User: How can a small binder cover an exposed hydrophobic patch while also satisfying the charged side chains and backbone groups around it? That is the problem posed by this DRTGG domain-containing protein from a Lentisphaerota bacterium.

The target sequence is: MKIADFIEPLNCKVIHQGRNFEEIEIRHVVASDLMSDVLVVDKDQLMLVTSLPSDQVIRTADIVGIHVILVVNHKTLPESMISLAKEMDITLIQSPLPKFETCVKLGRLMNLS

The starting minibinder is: PRLEPFAGLSLPEQEAALLPVHAETIREIVDSEFGHFLSPEARERAFREAVREARLRLRRFFARLQ

This is the structural model for those sequences.
């Protein structure tokens, strides 16, 4: 699944577009609000789905090698989080939906494509 | 990972320098999430597991550069 494949279907907003936005292929998704659980995921081509609007999400993604983050539940993202995503070249996206509904819709798109 | 601070080092030296930086950040994340509801032993276990995975990711990253 490409990033562009879910933006319109899920009514997402791209807050910051990283350099590899069009080239990223998403094969795995981790949905968690505990960054210590994300830190131990051993998968490539991973998107992080979270409701946590925090710099720690960006710092975790940088360590794990995650380049795309989807923040759910229409959360307002702090400027510090956005600035850090830009610095670390991480695509940062908002979903208007709660975490479960977002994951269900992502799962359907990944199975159909 | 961000390599700019270490650009003057060899690839093995860059790998060795990055792990402590990641471990410091991992310590901060683990402590902030679990500081008052996990035992010290459980927090240390979470920290060690995350550092082990970070070490493996760095080894794979630098192996691809050779």
């Amino acid at each position: 699944m490409k990033i562009a494949d879910f933006i319109e279907p899920l009514n997402c907003k791209v807050i910051h577009q990283g350099r590899n936005f069009e080239e990223i292929e998403i094969r795995h998704v981790v949905a968690s609000d505990l960054m210590s659980d994300v830190l131990v995921v051993d998968k490539d081509q991973l998107m992080l789905v979270t409701s946590l609007p925090s710099d720690q999400v960006i710092r975790t993604a940088d360590i794990v090698g995650i380049h795309v983050i989807l923040v759910v539940n229409h959360k307002t993202l702090p400027e510090s989080m956005i600035s850090l995503a830009k610095e670390m070249d991480i695509t940062l996206i908002q979903s208007p939906l709660p975490k479960f509904e977002t994951c269900v819709k992502l799962g359907r798109l990944m199975n159909l494509s | 990972p961000r390599l700019e601070p270490f650009a003057g080092l060899s690839l093995p030296e860059q790998e060795a320098a990055l792990l402590p930086v990641h471990a410091e950040t991992i310590r901060e994340i683990v402590d902030s999430e679990f500081g008052h509801f996990l035992s010290p032993e459980a927090r240390e276990r979470a920290f060690r597991e995350a550092v082990r995975e970070a070490r493996l990711r760095l080894r794979r990253f630098f192996a691809r550069l050779q």

Reply: The target's patch includes M35, L39, V40, I63 and V64, bordered by D42, Q56 and R59, and the binder lays two helices across it. All structures and binding effects here are a model's predictions, presumably sensible but not measured. Each mutant is compared with the baseline, the best design so far.

User: Binder E28, in the first helix, forms a salt bridge with target R59. What does E28→T do?

Reply: Predicted binding is about the same, so the baseline stays. Threonine loses the bridge and only grazes target Q56. The ion pair probably adds little, as is common where water competes for the charges.

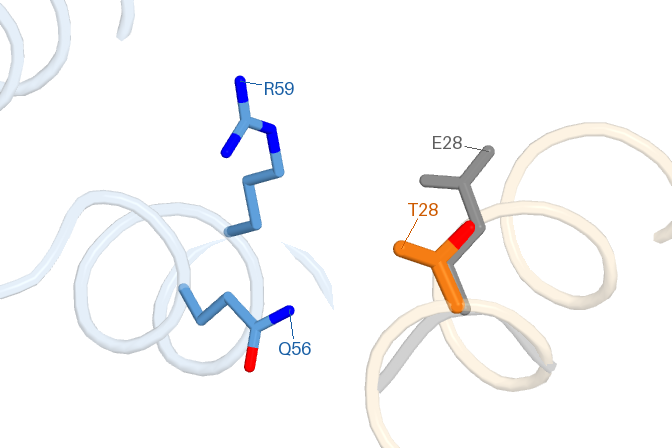
E28→T near target Q56 and R59, with the old side chain gray, the new one orange and target residues blue. The close-ups each come from a single predicted structure, whose polar contacts are dashed; the description keeps to bonds found in a majority of the models.

User: Binder P5 lies in a loop and has no lasting target contact. What about P5→Q?

Reply: The calculation disfavors it, and proline stays. Glutamine makes no lasting contact either, but binder R2 loses its packing and salt bridge with target E87. Proline's rigidity may help position this end of the chain.

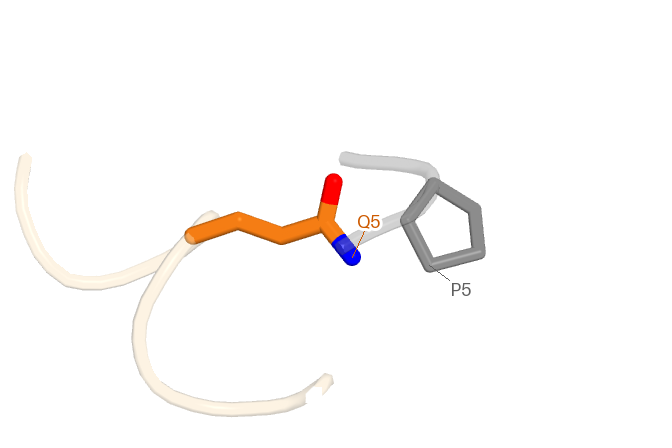
P5→Q, with the old binder laid onto the new pose and no target residue close enough to draw.

User: Back at binder E28, the partner of target R59, how does E28→F fare?

Reply: It is level with the baseline and is not kept. The ring rests against target Q56, giving up the salt bridge. Acidic, small polar and aromatic side chains all seem acceptable here.

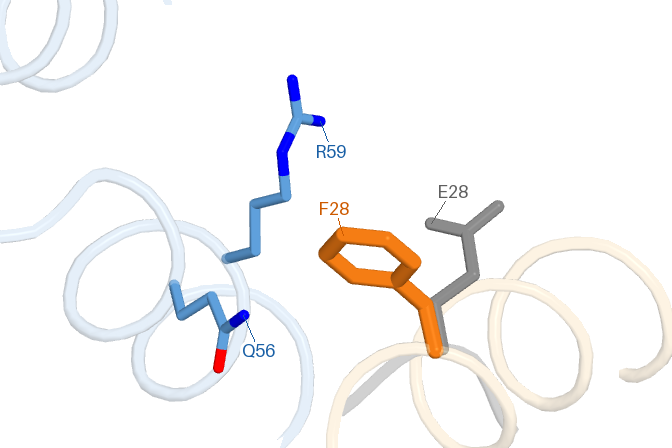
E28→F beside target Q56 and R59.

User: Binder R57, in the second helix, hydrogen-bonds to the backbone of target L39 and V41 and lies against V64. And R57→Y?

Reply: Predicted binding is far weaker, so arginine remains. The model cannot place this mutant reliably, leaving no new contacts to interpret. Arginine can donate hydrogen bonds to several backbone carbonyls at once, which a stiff ring with one hydroxyl presumably cannot match.

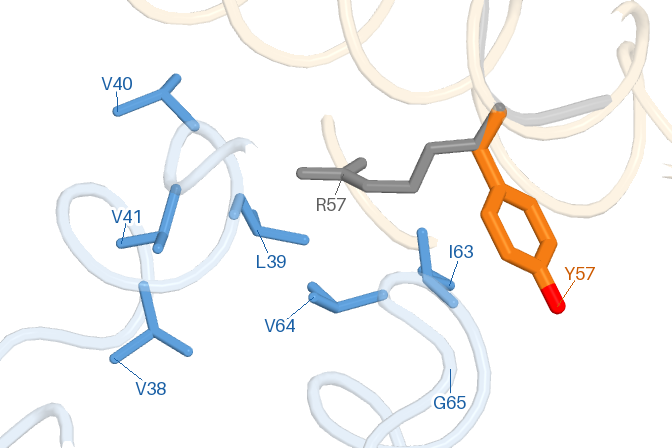
R57→Y laid onto the earlier design's pose, near target L39, V41 and V64.

User: Binder E53, one turn earlier, touches target V40 and sits near D42. What happens with E53→F?

Reply: This mutant is superior by the score and becomes the baseline. Phenylalanine lies against both V40 and D42. It likely relieves repulsion between two acids while giving the valine a nonpolar neighbor.

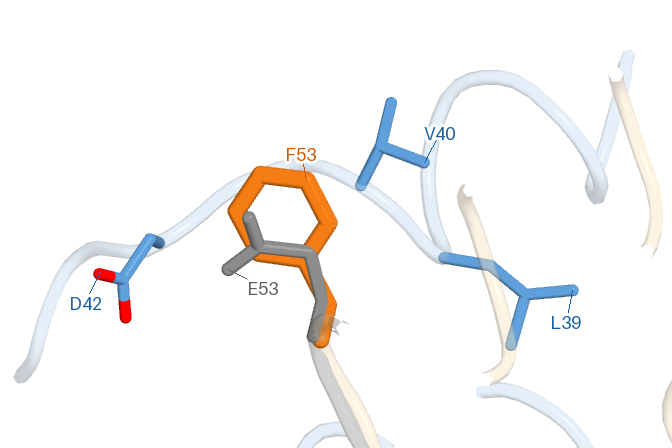
E53→F beside target L39, V40 and D42.

User: Binder P20 is in the first helix, with no persistent target contact. What comes of P20→A?

Reply: The calculation favors it, and it carries forward with F53. Alanine also stays off the target, and binder R2 stops packing against target E87, so contacts do not explain the gain. Alanine may steady the helix by restoring the backbone NH that proline lacks.

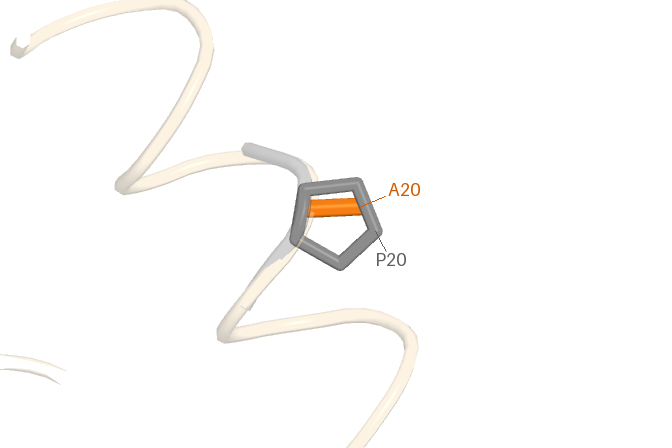
P20→A, with no target residue close enough to draw.

User: In this baseline, binder S32 in the first helix just brushes target Q56. How about S32→A?

Reply: The score is essentially unchanged, and serine stays. Alanine has no regular contact with the target, suggesting that the hydroxyl contributes little.

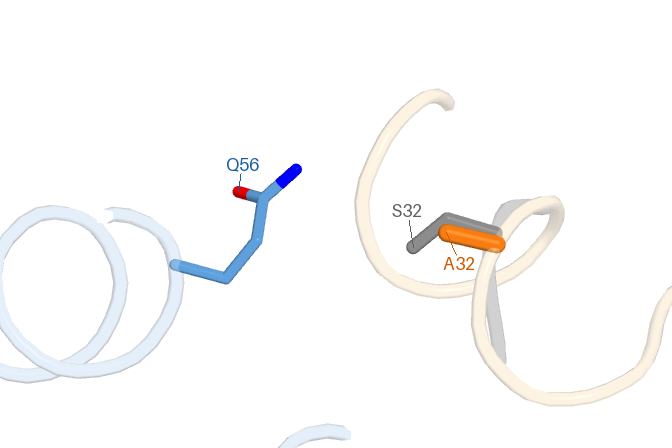
S32→A near target Q56.

User: Binder L38 sits in the loop between the helices, without a sustained target contact. What does L38→P give?

Reply: Predicted binding is far stronger, and this becomes the baseline. Proline makes no sustained contact itself, but binder H36 now meets target L34, while binder F34 leaves target S36. By restricting the backbone, proline may settle the loop in a shape that suits the site.

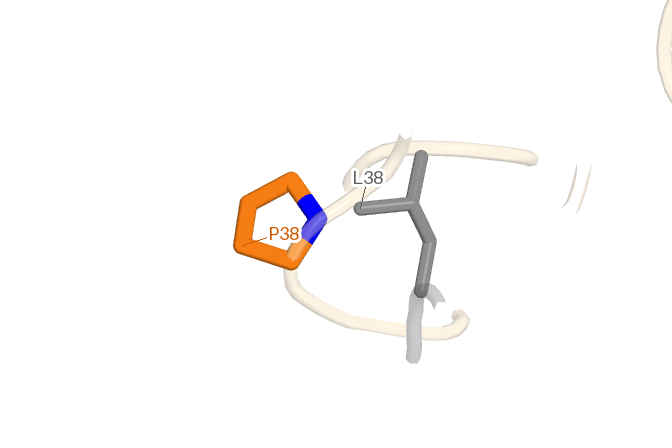
L38→P, with no target residue near enough to show.

User: Binder F53 now covers target V40 and D42. What is the result of F53→W?

Reply: The calculation has no real preference, so phenylalanine remains. Tryptophan touches the same residues, and its larger ring apparently finds nothing more to gain.

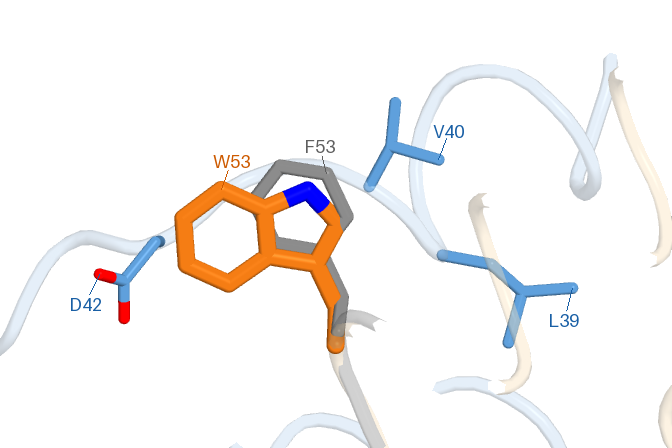
F53→W beside target L39, V40 and D42.

User: And F53→L, against the same V40 and D42?

Reply: It ties as well and is not adopted. Leucine keeps both contacts, while binder R2 regains packing on target E87 and binder I29 loses target T60. Since all three nonpolar residues perform alike, the benefit over glutamate probably comes from being uncharged and hydrophobic, with no need for a ring.

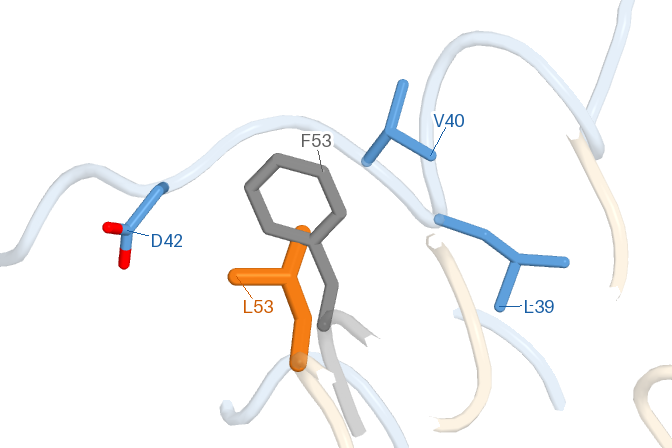
F53→L beside target L39, V40 and D42.

User: Binder I29, in the first helix, nestles among target M35, L39, Q56 and T60. How does I29→V do?

Reply: Predicted binding holds steady, and isoleucine stays. Valine no longer reaches T60 but keeps the others, which seems to be enough.

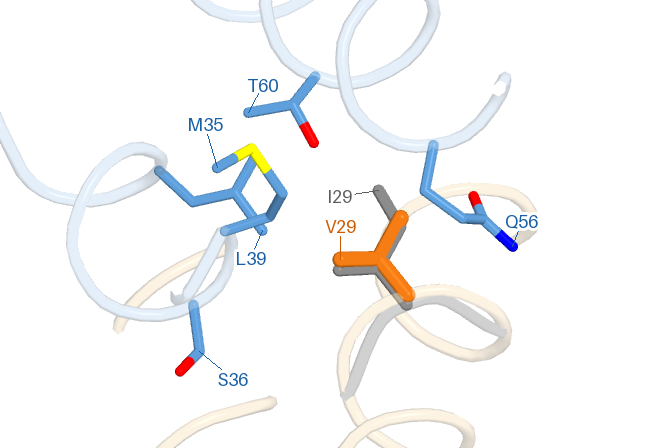
I29→V among target M35, S36, L39, Q56 and T60.

User: What about I29→R, in that same group of target residues?

Reply: It is far inferior by the score and is dropped. Arginine touches M35 and Q56 and hydrogen-bonds to Q56, but loses L39 and T60. Binder E28 also loses its bridge to target R59, though binder R2 picks up packing on target E87. As valine manages without T60, the likelier costs are uncovering L39 and bringing a charge into a hydrophobic patch.

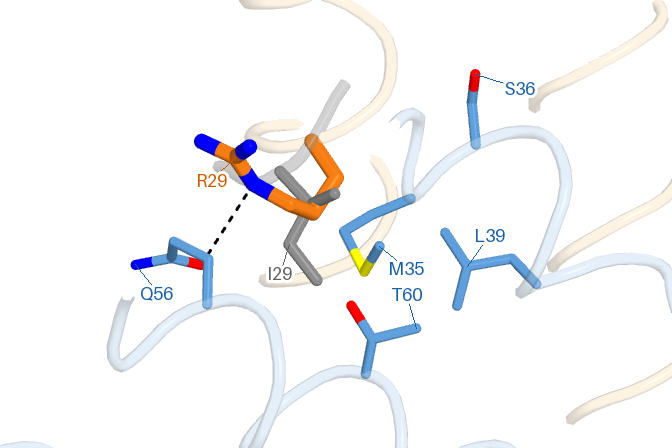
I29→R among target M35, S36, L39, Q56 and T60.

User: Binder R57 still bonds to the backbone of target L39 and V41 and touches V64. What does R57→D do?

Reply: Predicted binding is weaker, and arginine is retained. Aspartate only skims target I63 and V64, and the backbone hydrogen bonds vanish. It is short and cannot donate them when charged. Together with tyrosine, this points to a need for arginine's reach and donor groups.

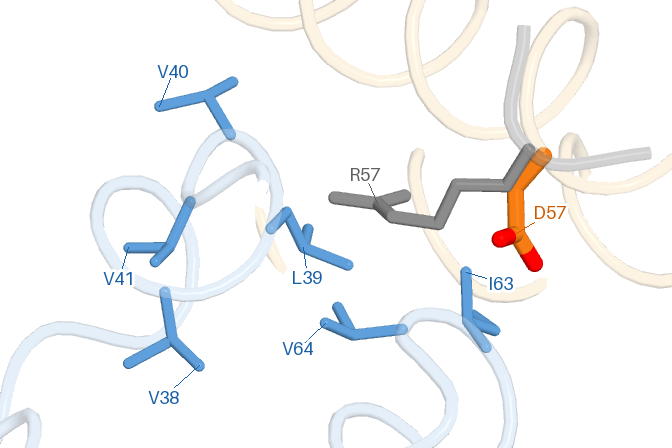
R57→D near target L39, V41, I63 and V64.

User: Binder T25, in the first helix, rests on target R59 and I63. And T25→V?

Reply: The two come out about equal, so threonine stays. Valine has nearly the same shape and keeps both contacts, suggesting that packing matters more here than the hydroxyl.

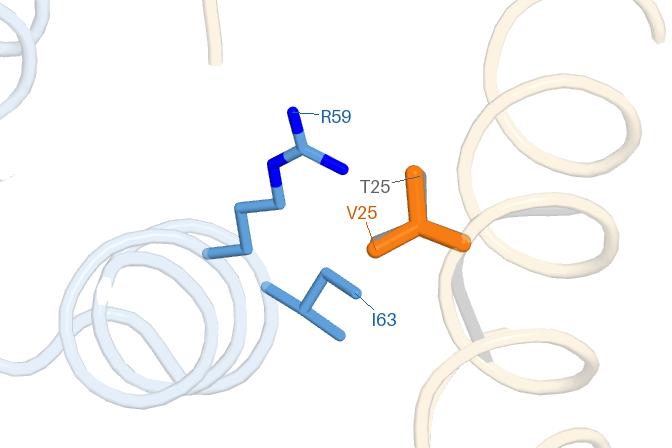
T25→V against target R59 and I63.

User: Its neighbor, binder I26, fits against target L39 and I63. How does I26→W fare?

Reply: The calculation strongly disfavors it, and isoleucine remains. Tryptophan still touches both residues, but binder T25 loses target R59 and binder I29 loses target T60. The bulky ring probably props the helix away from the surface.

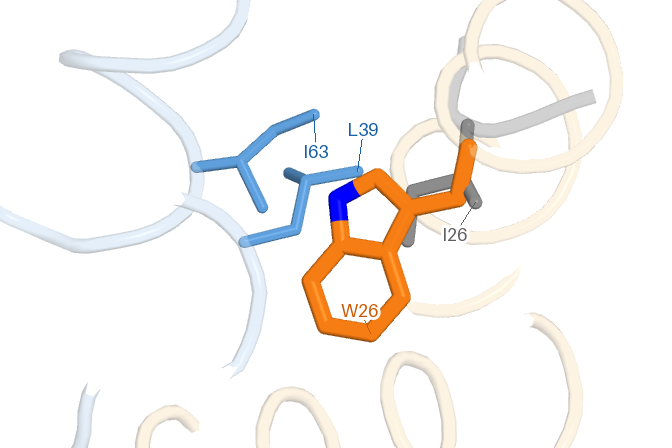
I26→W against target L39 and I63.

User: Binder H22, a turn earlier in that helix, also leans on target I63. What happens with H22→L?

Reply: There is no clear change in predicted binding, and histidine stays. Leucine makes only glancing contact with I63, while binder I29 gains target R59 and loses M35. Close packing at position 22 may be dispensable.

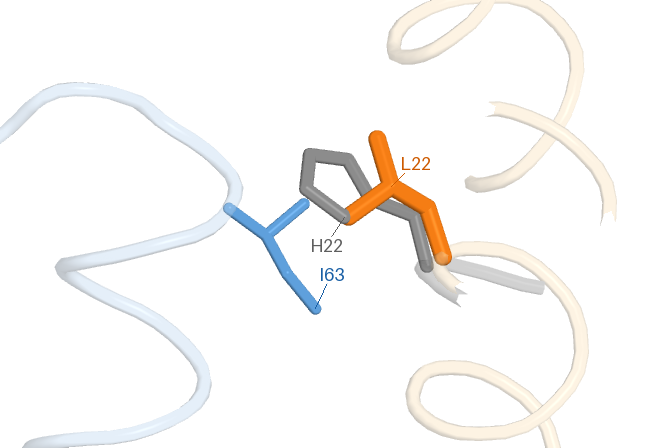
H22→L near target I63.

User: Which design is best overall?

Reply: The one carrying P20→A/L38→P/E53→F. Its predicted binding is far stronger than the start's, and its interface is modelled with confidence.

Its sequence is: PRLEPFAGLSLPEQEAALLAVHAETIREIVDSEFGHFPSPEARERAFREAVRFARLRLRRFFARLQ

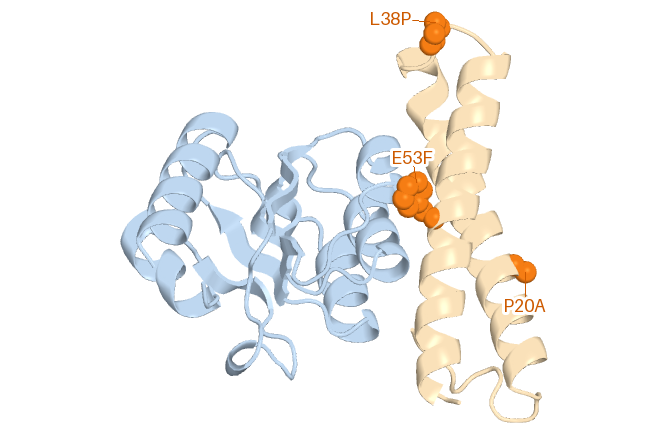
The final complex, with the target pale blue, the binder pale orange and the side chains that differ from the start as orange spheres.

User: So what does this target want from a binder?

Reply: The predictions favor compact aliphatic side chains over target L39: isoleucine at binder position 26, and isoleucine or valine at 29. They favor arginine at 57, bonding to the backbone of target L39 and V41, and a nonpolar residue at 53, over target V40 and D42. Binder E33 hydrogen-bonds to target M35 and S36, and binder R60 pairs with target D42, though neither is tested by a replacement.

Binder positions 22, 25, 28 and 32 tolerate the replacements tried. Away from the contact surface, the calculation prefers proline at loop positions 5 and 38 and alanine at helical position 20. It argues against tryptophan's bulk at 26, arginine's charge at 29, an acid at 53, and giving up the backbone hydrogen bonds at 57.